Scientist: The site centres on a glycine, a spot with no side chain amid the strands of our target, the T3SS negative regulator GrlR from Bradyrhizobium.

The target sequence is: MSAGDGAKAEEARVVNGLYIFDIEMRDGKRGQARGVVVLCDGRIMGGDSYFCYTGSYTFRNGKWRGDMIVNQHTEAVGRTLAFGGREVTCGFSGDYSAGGAEVEGMALVGKTSVTFTARLTLKDAM

The starting design, a helical minibinder of 79 residues, is: MTREERIEEIVERLLSALLEGEMSIEEVGEFFSIIASPKEARKAMRLFLERLFKVSAFRYFYLIEEIEEIEREMEEEVQ

Co-folded model of the target and the binder:
Amino acid sequence: MSAGDGAKAEEARVVNGLYIFDIEMRDGKRGQARGVVVLCDGRIMGGDSYFCYTGSYTFRNGKWRGDMIVNQHTEAVGRTLAFGGREVTCGFSGDYSAGGAEVEGMALVGKTSVTFTARLTLKDAM
Amino acid sequence: MTREERIEEIVERLLSALLEGEMSIEEVGEFFSIIASPKEARKAMRLFLERLFKVSAFRYFYLIEEIEEIEREMEEEVQ
Repeated sequence: MSAGDGAKAEEARVVNGLYIFDIEMRDGKRGQARGVVVLCDGRIMGGDSYFCYTGSYTFRNGKWRGDMIVNQHTEAVGRTLAFGGREVTCGFSGDYSAGGAEVEGMALVGKTSVTFTARLTLKDAM
Repeated sequence: MTREERIEEIVERLLSALLEGEMSIEEVGEFFSIIASPKEARKAMRLFLERLFKVSAFRYFYLIEEIEEIEREMEEEVQ
């Protein structure tokens, strides 16, 4: 492709790489989760001190949408965690551009659904 | 796992959540609208409703008015 589309291919897609994420639960109780994920060709894999994250995404016209399953791998002593529990299902959508994203989402935590916001920042491209 | 396979898994998880009273049918519709485009979300919701009917026609018809409103709203978003 010799047209301008070829020159902008990376800007028109999600960059594969390592990202820092910051998730804030909007229920005023569960707080934040911060960690790393790898985004690669529609797949999400990552973790933090308490959770593993696996999921998938699609990207079209600047919009980033996806799903994630969050599993606790480490117990926390005497505190409420952002996701707490087994196989928490999350969905998210928002804007992605130039190695960054801001999204809103919903997590099925315990017997309730909780909304959250999140930011992703590219740290190392693959 | 393909995105279609992940969506089917999500359908099963949301169905369990609905049947155990952990989610409302409206929240199920909202979840699909978050993770997918309007057309894909409508398709996922139709799959969810098919499985709900197979598992419990009673629960499906108990929720029929809510289901019809959700389907109408999703059809409008596809347009």

How is each substitution judged?

Colleague: The structures and the effects on binding are all computed, by a model that predicts and assesses the interface, and nothing is measured. Each step is compared with the baseline, the best design up to that point.

Scientist: The binder's S33, in helix 2, makes a backbone hydrogen bond to the target's R65. What does S33N do?

Colleague: It is predicted to be harmless, with no gain, so the baseline stays. N33 keeps the bond, presumably because a backbone contact depends little on the side chain.

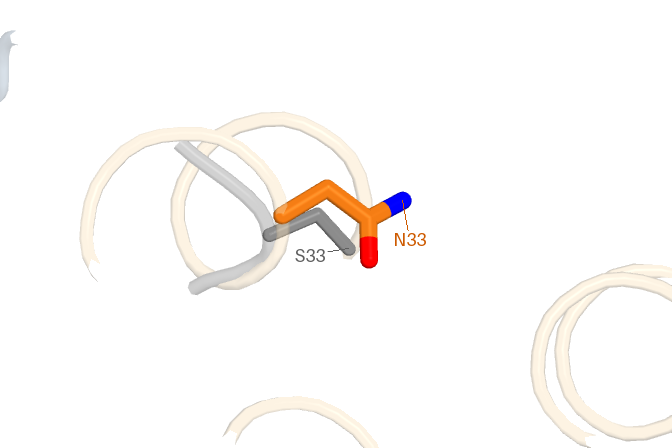
S33N, with no target residue near enough to draw; close-ups show the old side chain gray, the new one orange and any target residues blue. Only one of the repeated predictions is pictured each time, with dashes for its possible hydrogen bonds; a bond that most other predictions lack is treated as absent in the text.

Scientist: R6, in helix 1, lies against the target's G55 and S56, hydrogen-bonds to S56 and forms a salt bridge with D67. What about R6E?

Colleague: That ranks lower and is dropped. The binder can no longer be placed reliably. A likely reason is that glutamate turns the attraction to D67 into repulsion.

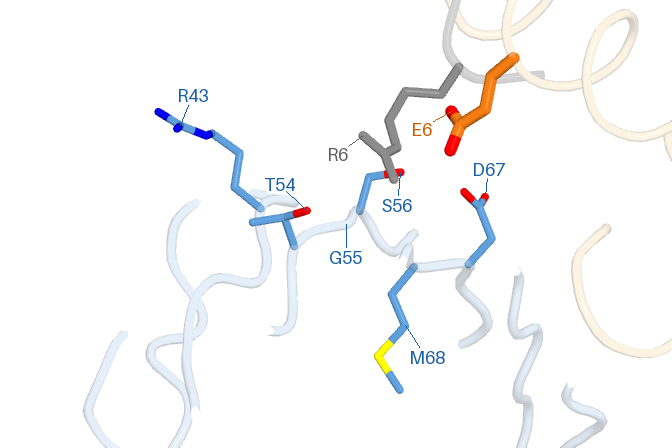
R6E, with target residues including G55, S56 and D67.

Scientist: R13E also reverses a charge in helix 1, where the arginine touches the target's I69 and pairs with E87. How does it fare?

Colleague: It ranks about level and is not kept. E13 hydrogen-bonds to the target's T89 and touches L108. Elsewhere, the binder's R6, L14 and E20 pick up target residues I69, L108 and K111 respectively, while R3 leaves T58 and R6 leaves G55. The gains may offset the losses.

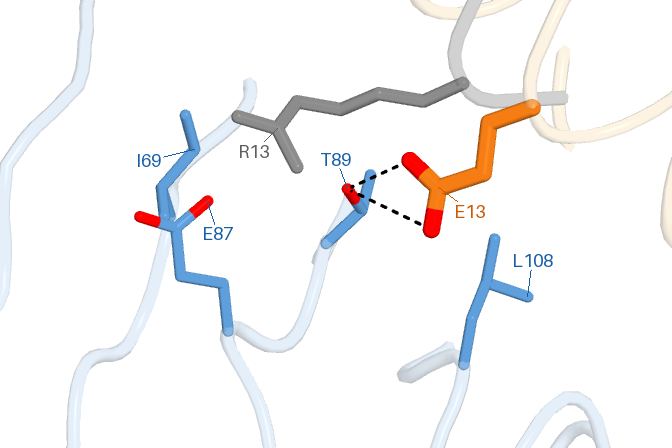
R13E beside the target's I69, E87, T89 and L108.

Scientist: In helix 2, E27 hydrogen-bonds to the target's S113. What happens with E27D?

Colleague: It is expected to reduce affinity, so E27 stays. The binding mode becomes uncertain. Aspartate has the same charge but is one carbon shorter, and perhaps cannot reach the serine.

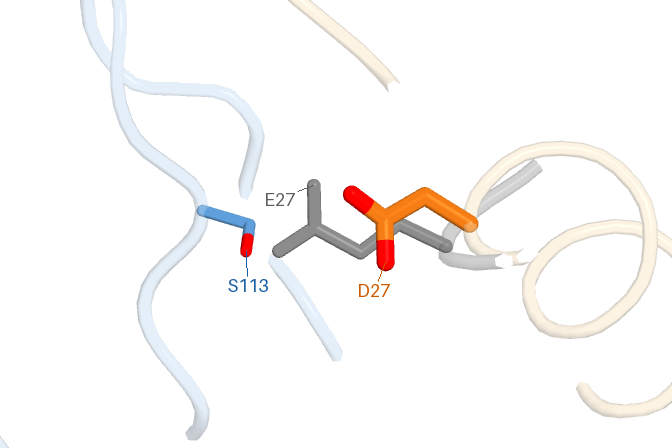
E27D and the target's S113.

Scientist: F31, in the same helix, covers the target's T89, C90, M106 and that central glycine, G91. And F31Y?

Colleague: Tyrosine comes out behind in the prediction and is set aside. No dependable arrangement emerges. A glycine exposes backbone that a flat ring can lie on, and the added hydroxyl may find neither room nor a partner there.

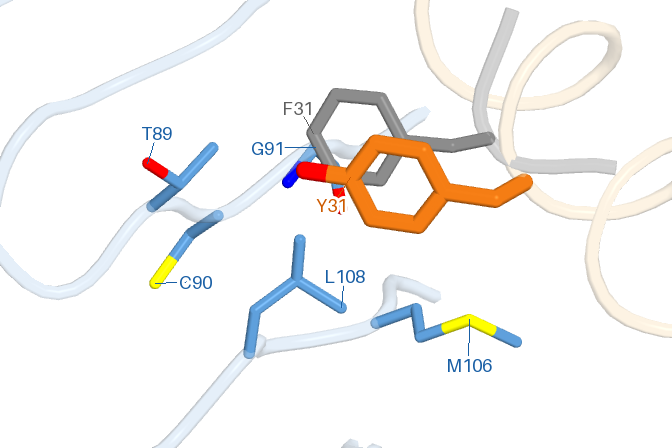
F31Y with the target's T89, C90, G91, M106 and L108.

Scientist: R46, in helix 3, has no consistent contact with the target. Does R46D matter?

Colleague: The ranking hardly moves, and the baseline holds. D46 has no regular partner either, which probably explains why the charge can flip.

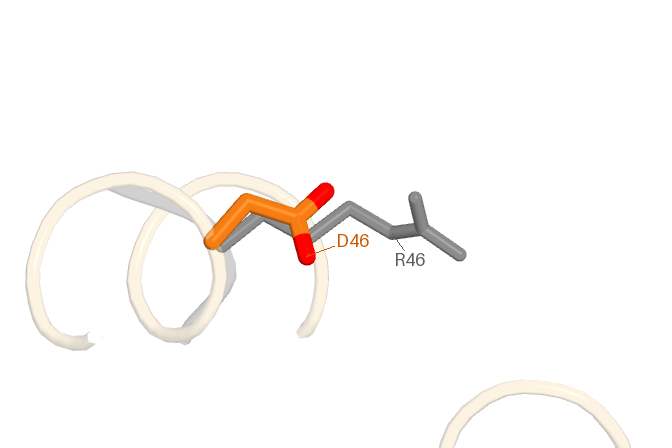
R46D, with no target residue close enough to show.

Scientist: Back in helix 2, I35 rests on the target's G66 and G91. What is the effect of I35E?

Colleague: It is predicted to destabilize the complex and is discarded. The binder's position is left in doubt. Burying a charge against glycines would plausibly cost hydration and give little in return.

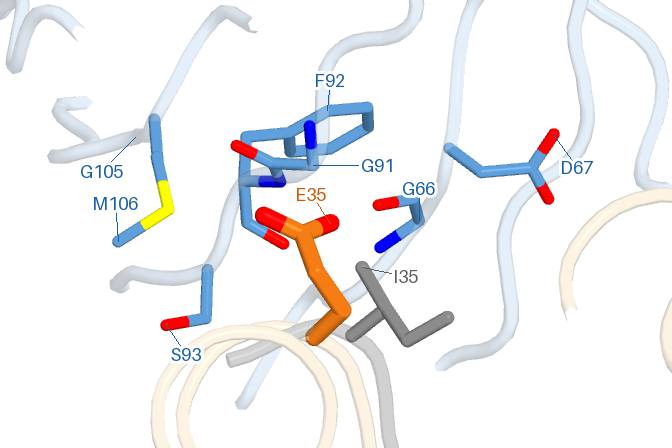
I35E laid onto the earlier design's pose, with target residues including G66, D67 and G91.

Scientist: M1, in the loop that begins the binder, has no lasting target contact. What does M1Y bring?

Colleague: It is neutral in the prediction and is not adopted. Y1 only grazes the target's R43, apparently too lightly to matter.

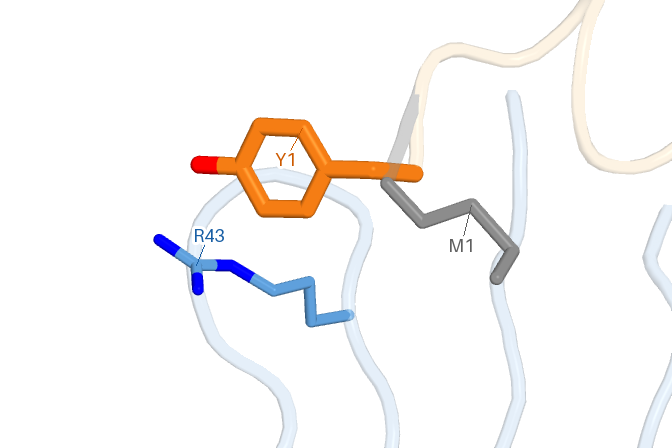
M1Y near the target's R43.

Scientist: I35F puts a ring where the binder's isoleucine meets the target's G66 and G91. How does that rank?

Colleague: Lower, so I35 remains. There is no trustworthy placement to inspect. Since glutamate and phenylalanine both fall behind, the position seems to need a side chain that is nonpolar and also modest in size.

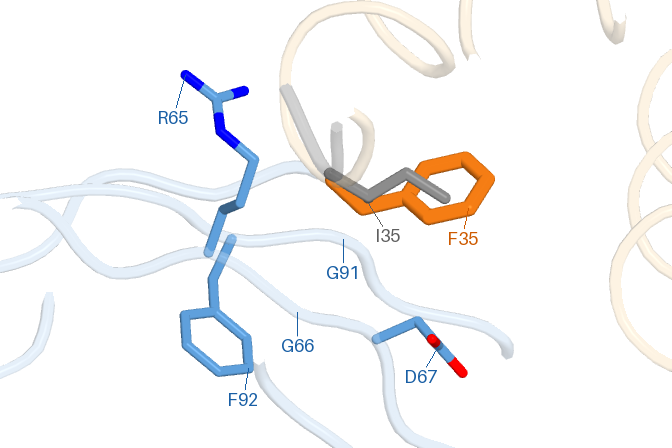
I35F among the target's R65, G66, D67, G91 and F92.

Scientist: And S33R, at the binder serine whose backbone bonds to the target's R65?

Colleague: It comes out about even, leaving the baseline unchanged. The bond persists with arginine as with asparagine, suggesting that this side chain contributes little to the interface.

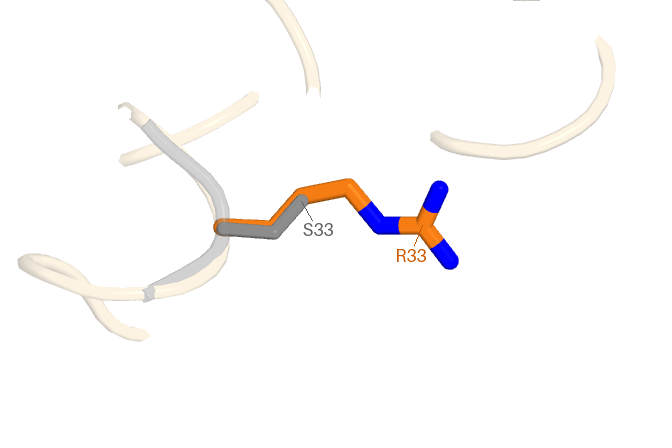
S33R, with no target residue within drawing range.

Scientist: F31L replaces the binder's ring over the target's T89, C90, G91 and M106. What follows?

Colleague: The substitution is predicted to be harmful and is not kept. How the binder sits becomes unclear. Leucine is hydrophobic too, but may lack the broad, flat face needed to cover this patch.

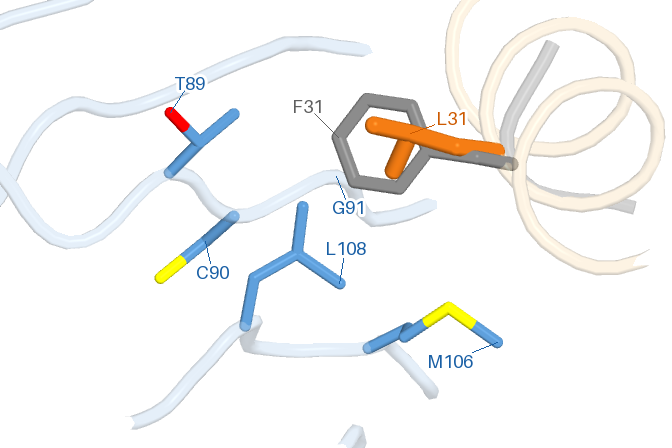
F31L with the target's T89, C90, G91, M106 and L108.

Scientist: I34, in helix 2, touches the target's G91, F92 and M106 and has a backbone hydrogen bond to S93. What about I34L?

Colleague: It ranks higher and becomes the baseline. L34 lies against G91, F92, S93 and M106, and its backbone bonds to that of the target's G66. The binder shifts: R6 gains the target's I69, I10 moves from D67 to T89, and L14 reaches L108, while R3 loses T58 and E27 its bond to S113. Leucine branches farther from the backbone, which may let the helix settle more comfortably.

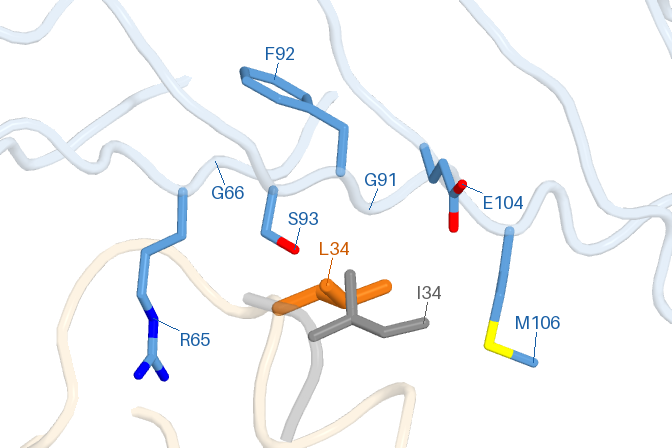
I34L with target residues including G66, G91, F92, S93 and M106.

Scientist: In this baseline, the binder's loop residue M23 touches the target's L108 and S113. What does M23I do?

Colleague: It is expected to enhance affinity and is carried forward with L34. I23 keeps only L108, and the binder shifts again. Its R6 regains the target's S56 and leaves I69, R3 trades a salt bridge with D67 for contact with T58, and E9 moves away from the like-charged E87. The benefit may come from this repositioning, since the local contacts alone don't explain it.

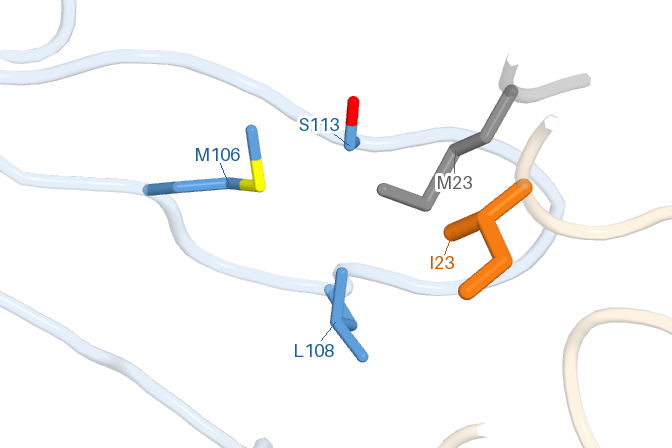
M23I beside the target's M106, L108 and S113.

Scientist: The binder's R6 now touches and hydrogen-bonds to the target's S56 and pairs with D67. How does R6F compare?

Colleague: It ranks far lower and is rejected. No convincing complex is modelled. Phenylalanine, like glutamate, offers neither a positive charge nor a side-chain hydrogen-bond donor, so those are probably what arginine contributes.

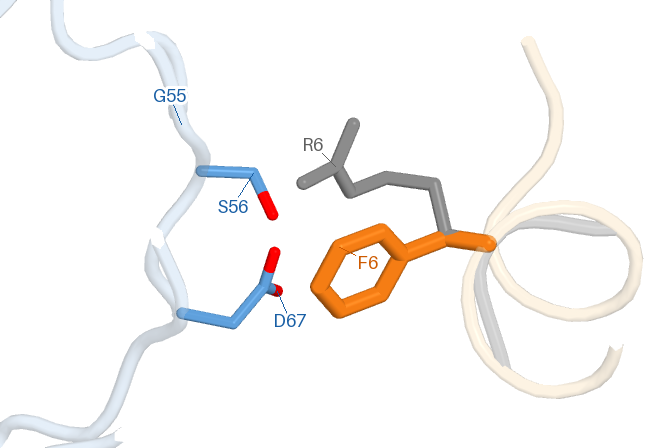
R6F laid onto the earlier design's pose, with the target's G55, S56 and D67.

Scientist: E22, in the binder's loop, leans on the target's K111. What comes of E22G?

Colleague: This step is predicted to stabilize the complex, and G22 joins the baseline. Glycine just brushes the target's K111, T112 and S113. The binder's R13 gains hydrogen bonds to the target's T89 and the backbone of E87, L14 takes over L108 from I23, and R3 leaves T58. Glycine's backbone freedom may let the loop relax and helix 1 sit better.

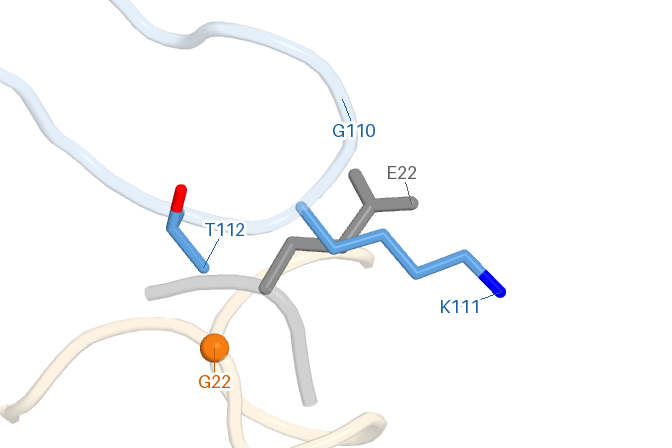
E22G near the target's G110, K111 and T112.

Scientist: Its neighbour I23 now rests on the target's T112 and S113. What about I23G?

Colleague: That comes out far behind in the prediction, so I23 stays. G23 merely skims the target's K111, and the binder's R13 loses its bond to T89. Methionine and isoleucine both supply nonpolar bulk that probably anchors the loop, and consecutive glycines may leave it too loose.

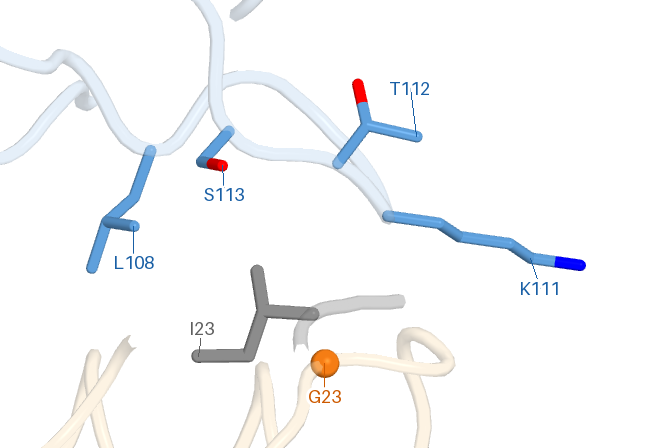
I23G with the target's L108, K111, T112 and S113.

Scientist: The binder's F31 still covers the target's T89, C90, G91 and M106. How does F31H do?

Colleague: It is expected to reduce affinity sharply and is dropped. H31 sits against the target's M106, A107 and L108 and hydrogen-bonds to S113, leaving the glycine patch. The binder's R6 loses its bond to S56 and R13 its hold on T89, although R3 gains D67 and A17 gains L108. Taken with tyrosine and leucine, this suggests the patch suits a flat, wholly nonpolar ring.

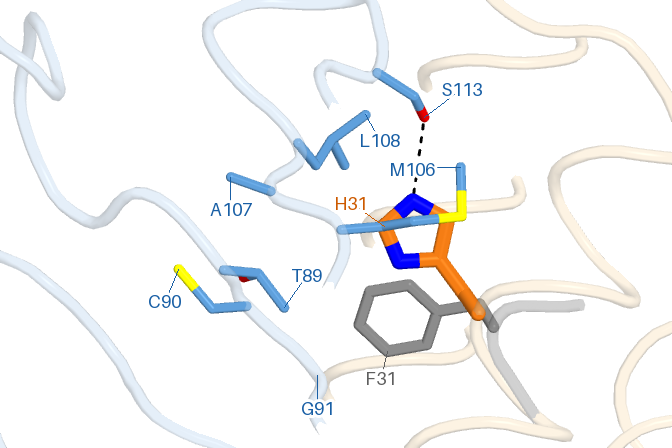
F31H with target residues including G91, M106, A107, L108 and S113.

Scientist: The binder's L34 currently touches the target's G91, F92, G105 and M106. And L34W?

Colleague: Tryptophan is predicted to be very harmful, so leucine is retained. W34 spreads across the target's F92, S93, E104, G105 and M106 but loses G91. It is probably too bulky to sit where leucine and isoleucine do.

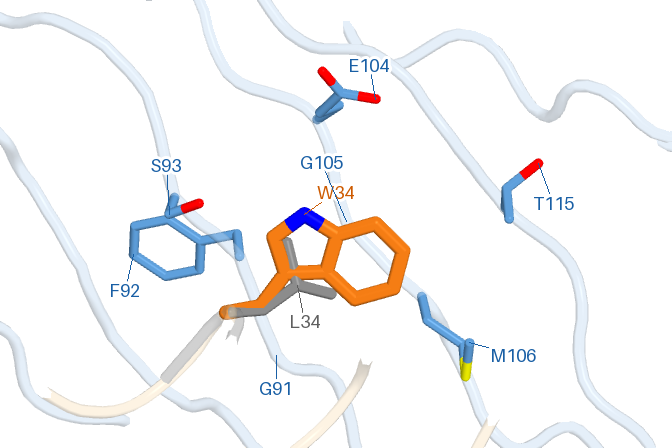
L34W with target residues including G91, F92, S93, E104 and M106.

Scientist: Which design is best overall?

Colleague: The one carrying I34L, M23I and E22G. It ranks far higher than the start, and its interface is predicted with confidence.

Its sequence is: MTREERIEEIVERLLSALLEGGISIEEVGEFFSLIASPKEARKAMRLFLERLFKVSAFRYFYLIEEIEEIEREMEEEVQ

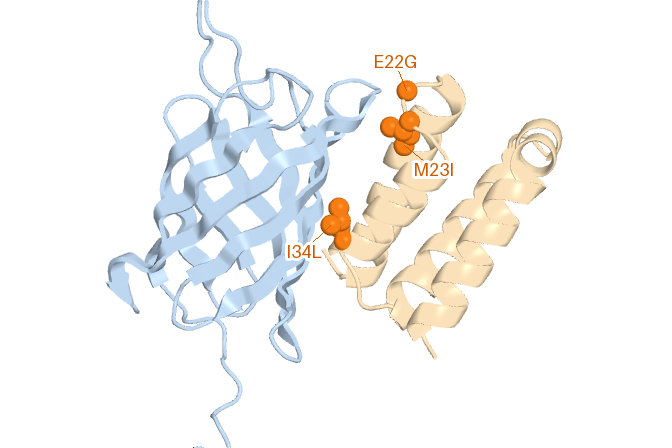
The whole final complex, with the target pale blue, the binder pale orange and the side chains that differ from the start as orange spheres.

Scientist: So what does this target want from a binder?

Colleague: The predictions favor closely fitted nonpolar side chains over the target's G66, G91 and M106: phenylalanine at binder position 31, leucine at 34 and isoleucine at 35. Around them, they favor arginine at 6 for the target's S56 and D67, and glutamate over aspartate at 27 for S113. In the binder's loop, they prefer a flexible glycine at 22 beside an isoleucine at 23 that rests on the target's T112 and S113.

Binder positions 1, 33 and 46 tolerate the substitutions tried, as does 13 in the starting design. The predictions argue against an acidic or aromatic residue at 6, removing the side chain at 23, a polar ring or leucine at 31, a negative charge at 35, and bulky rings at 34 or 35.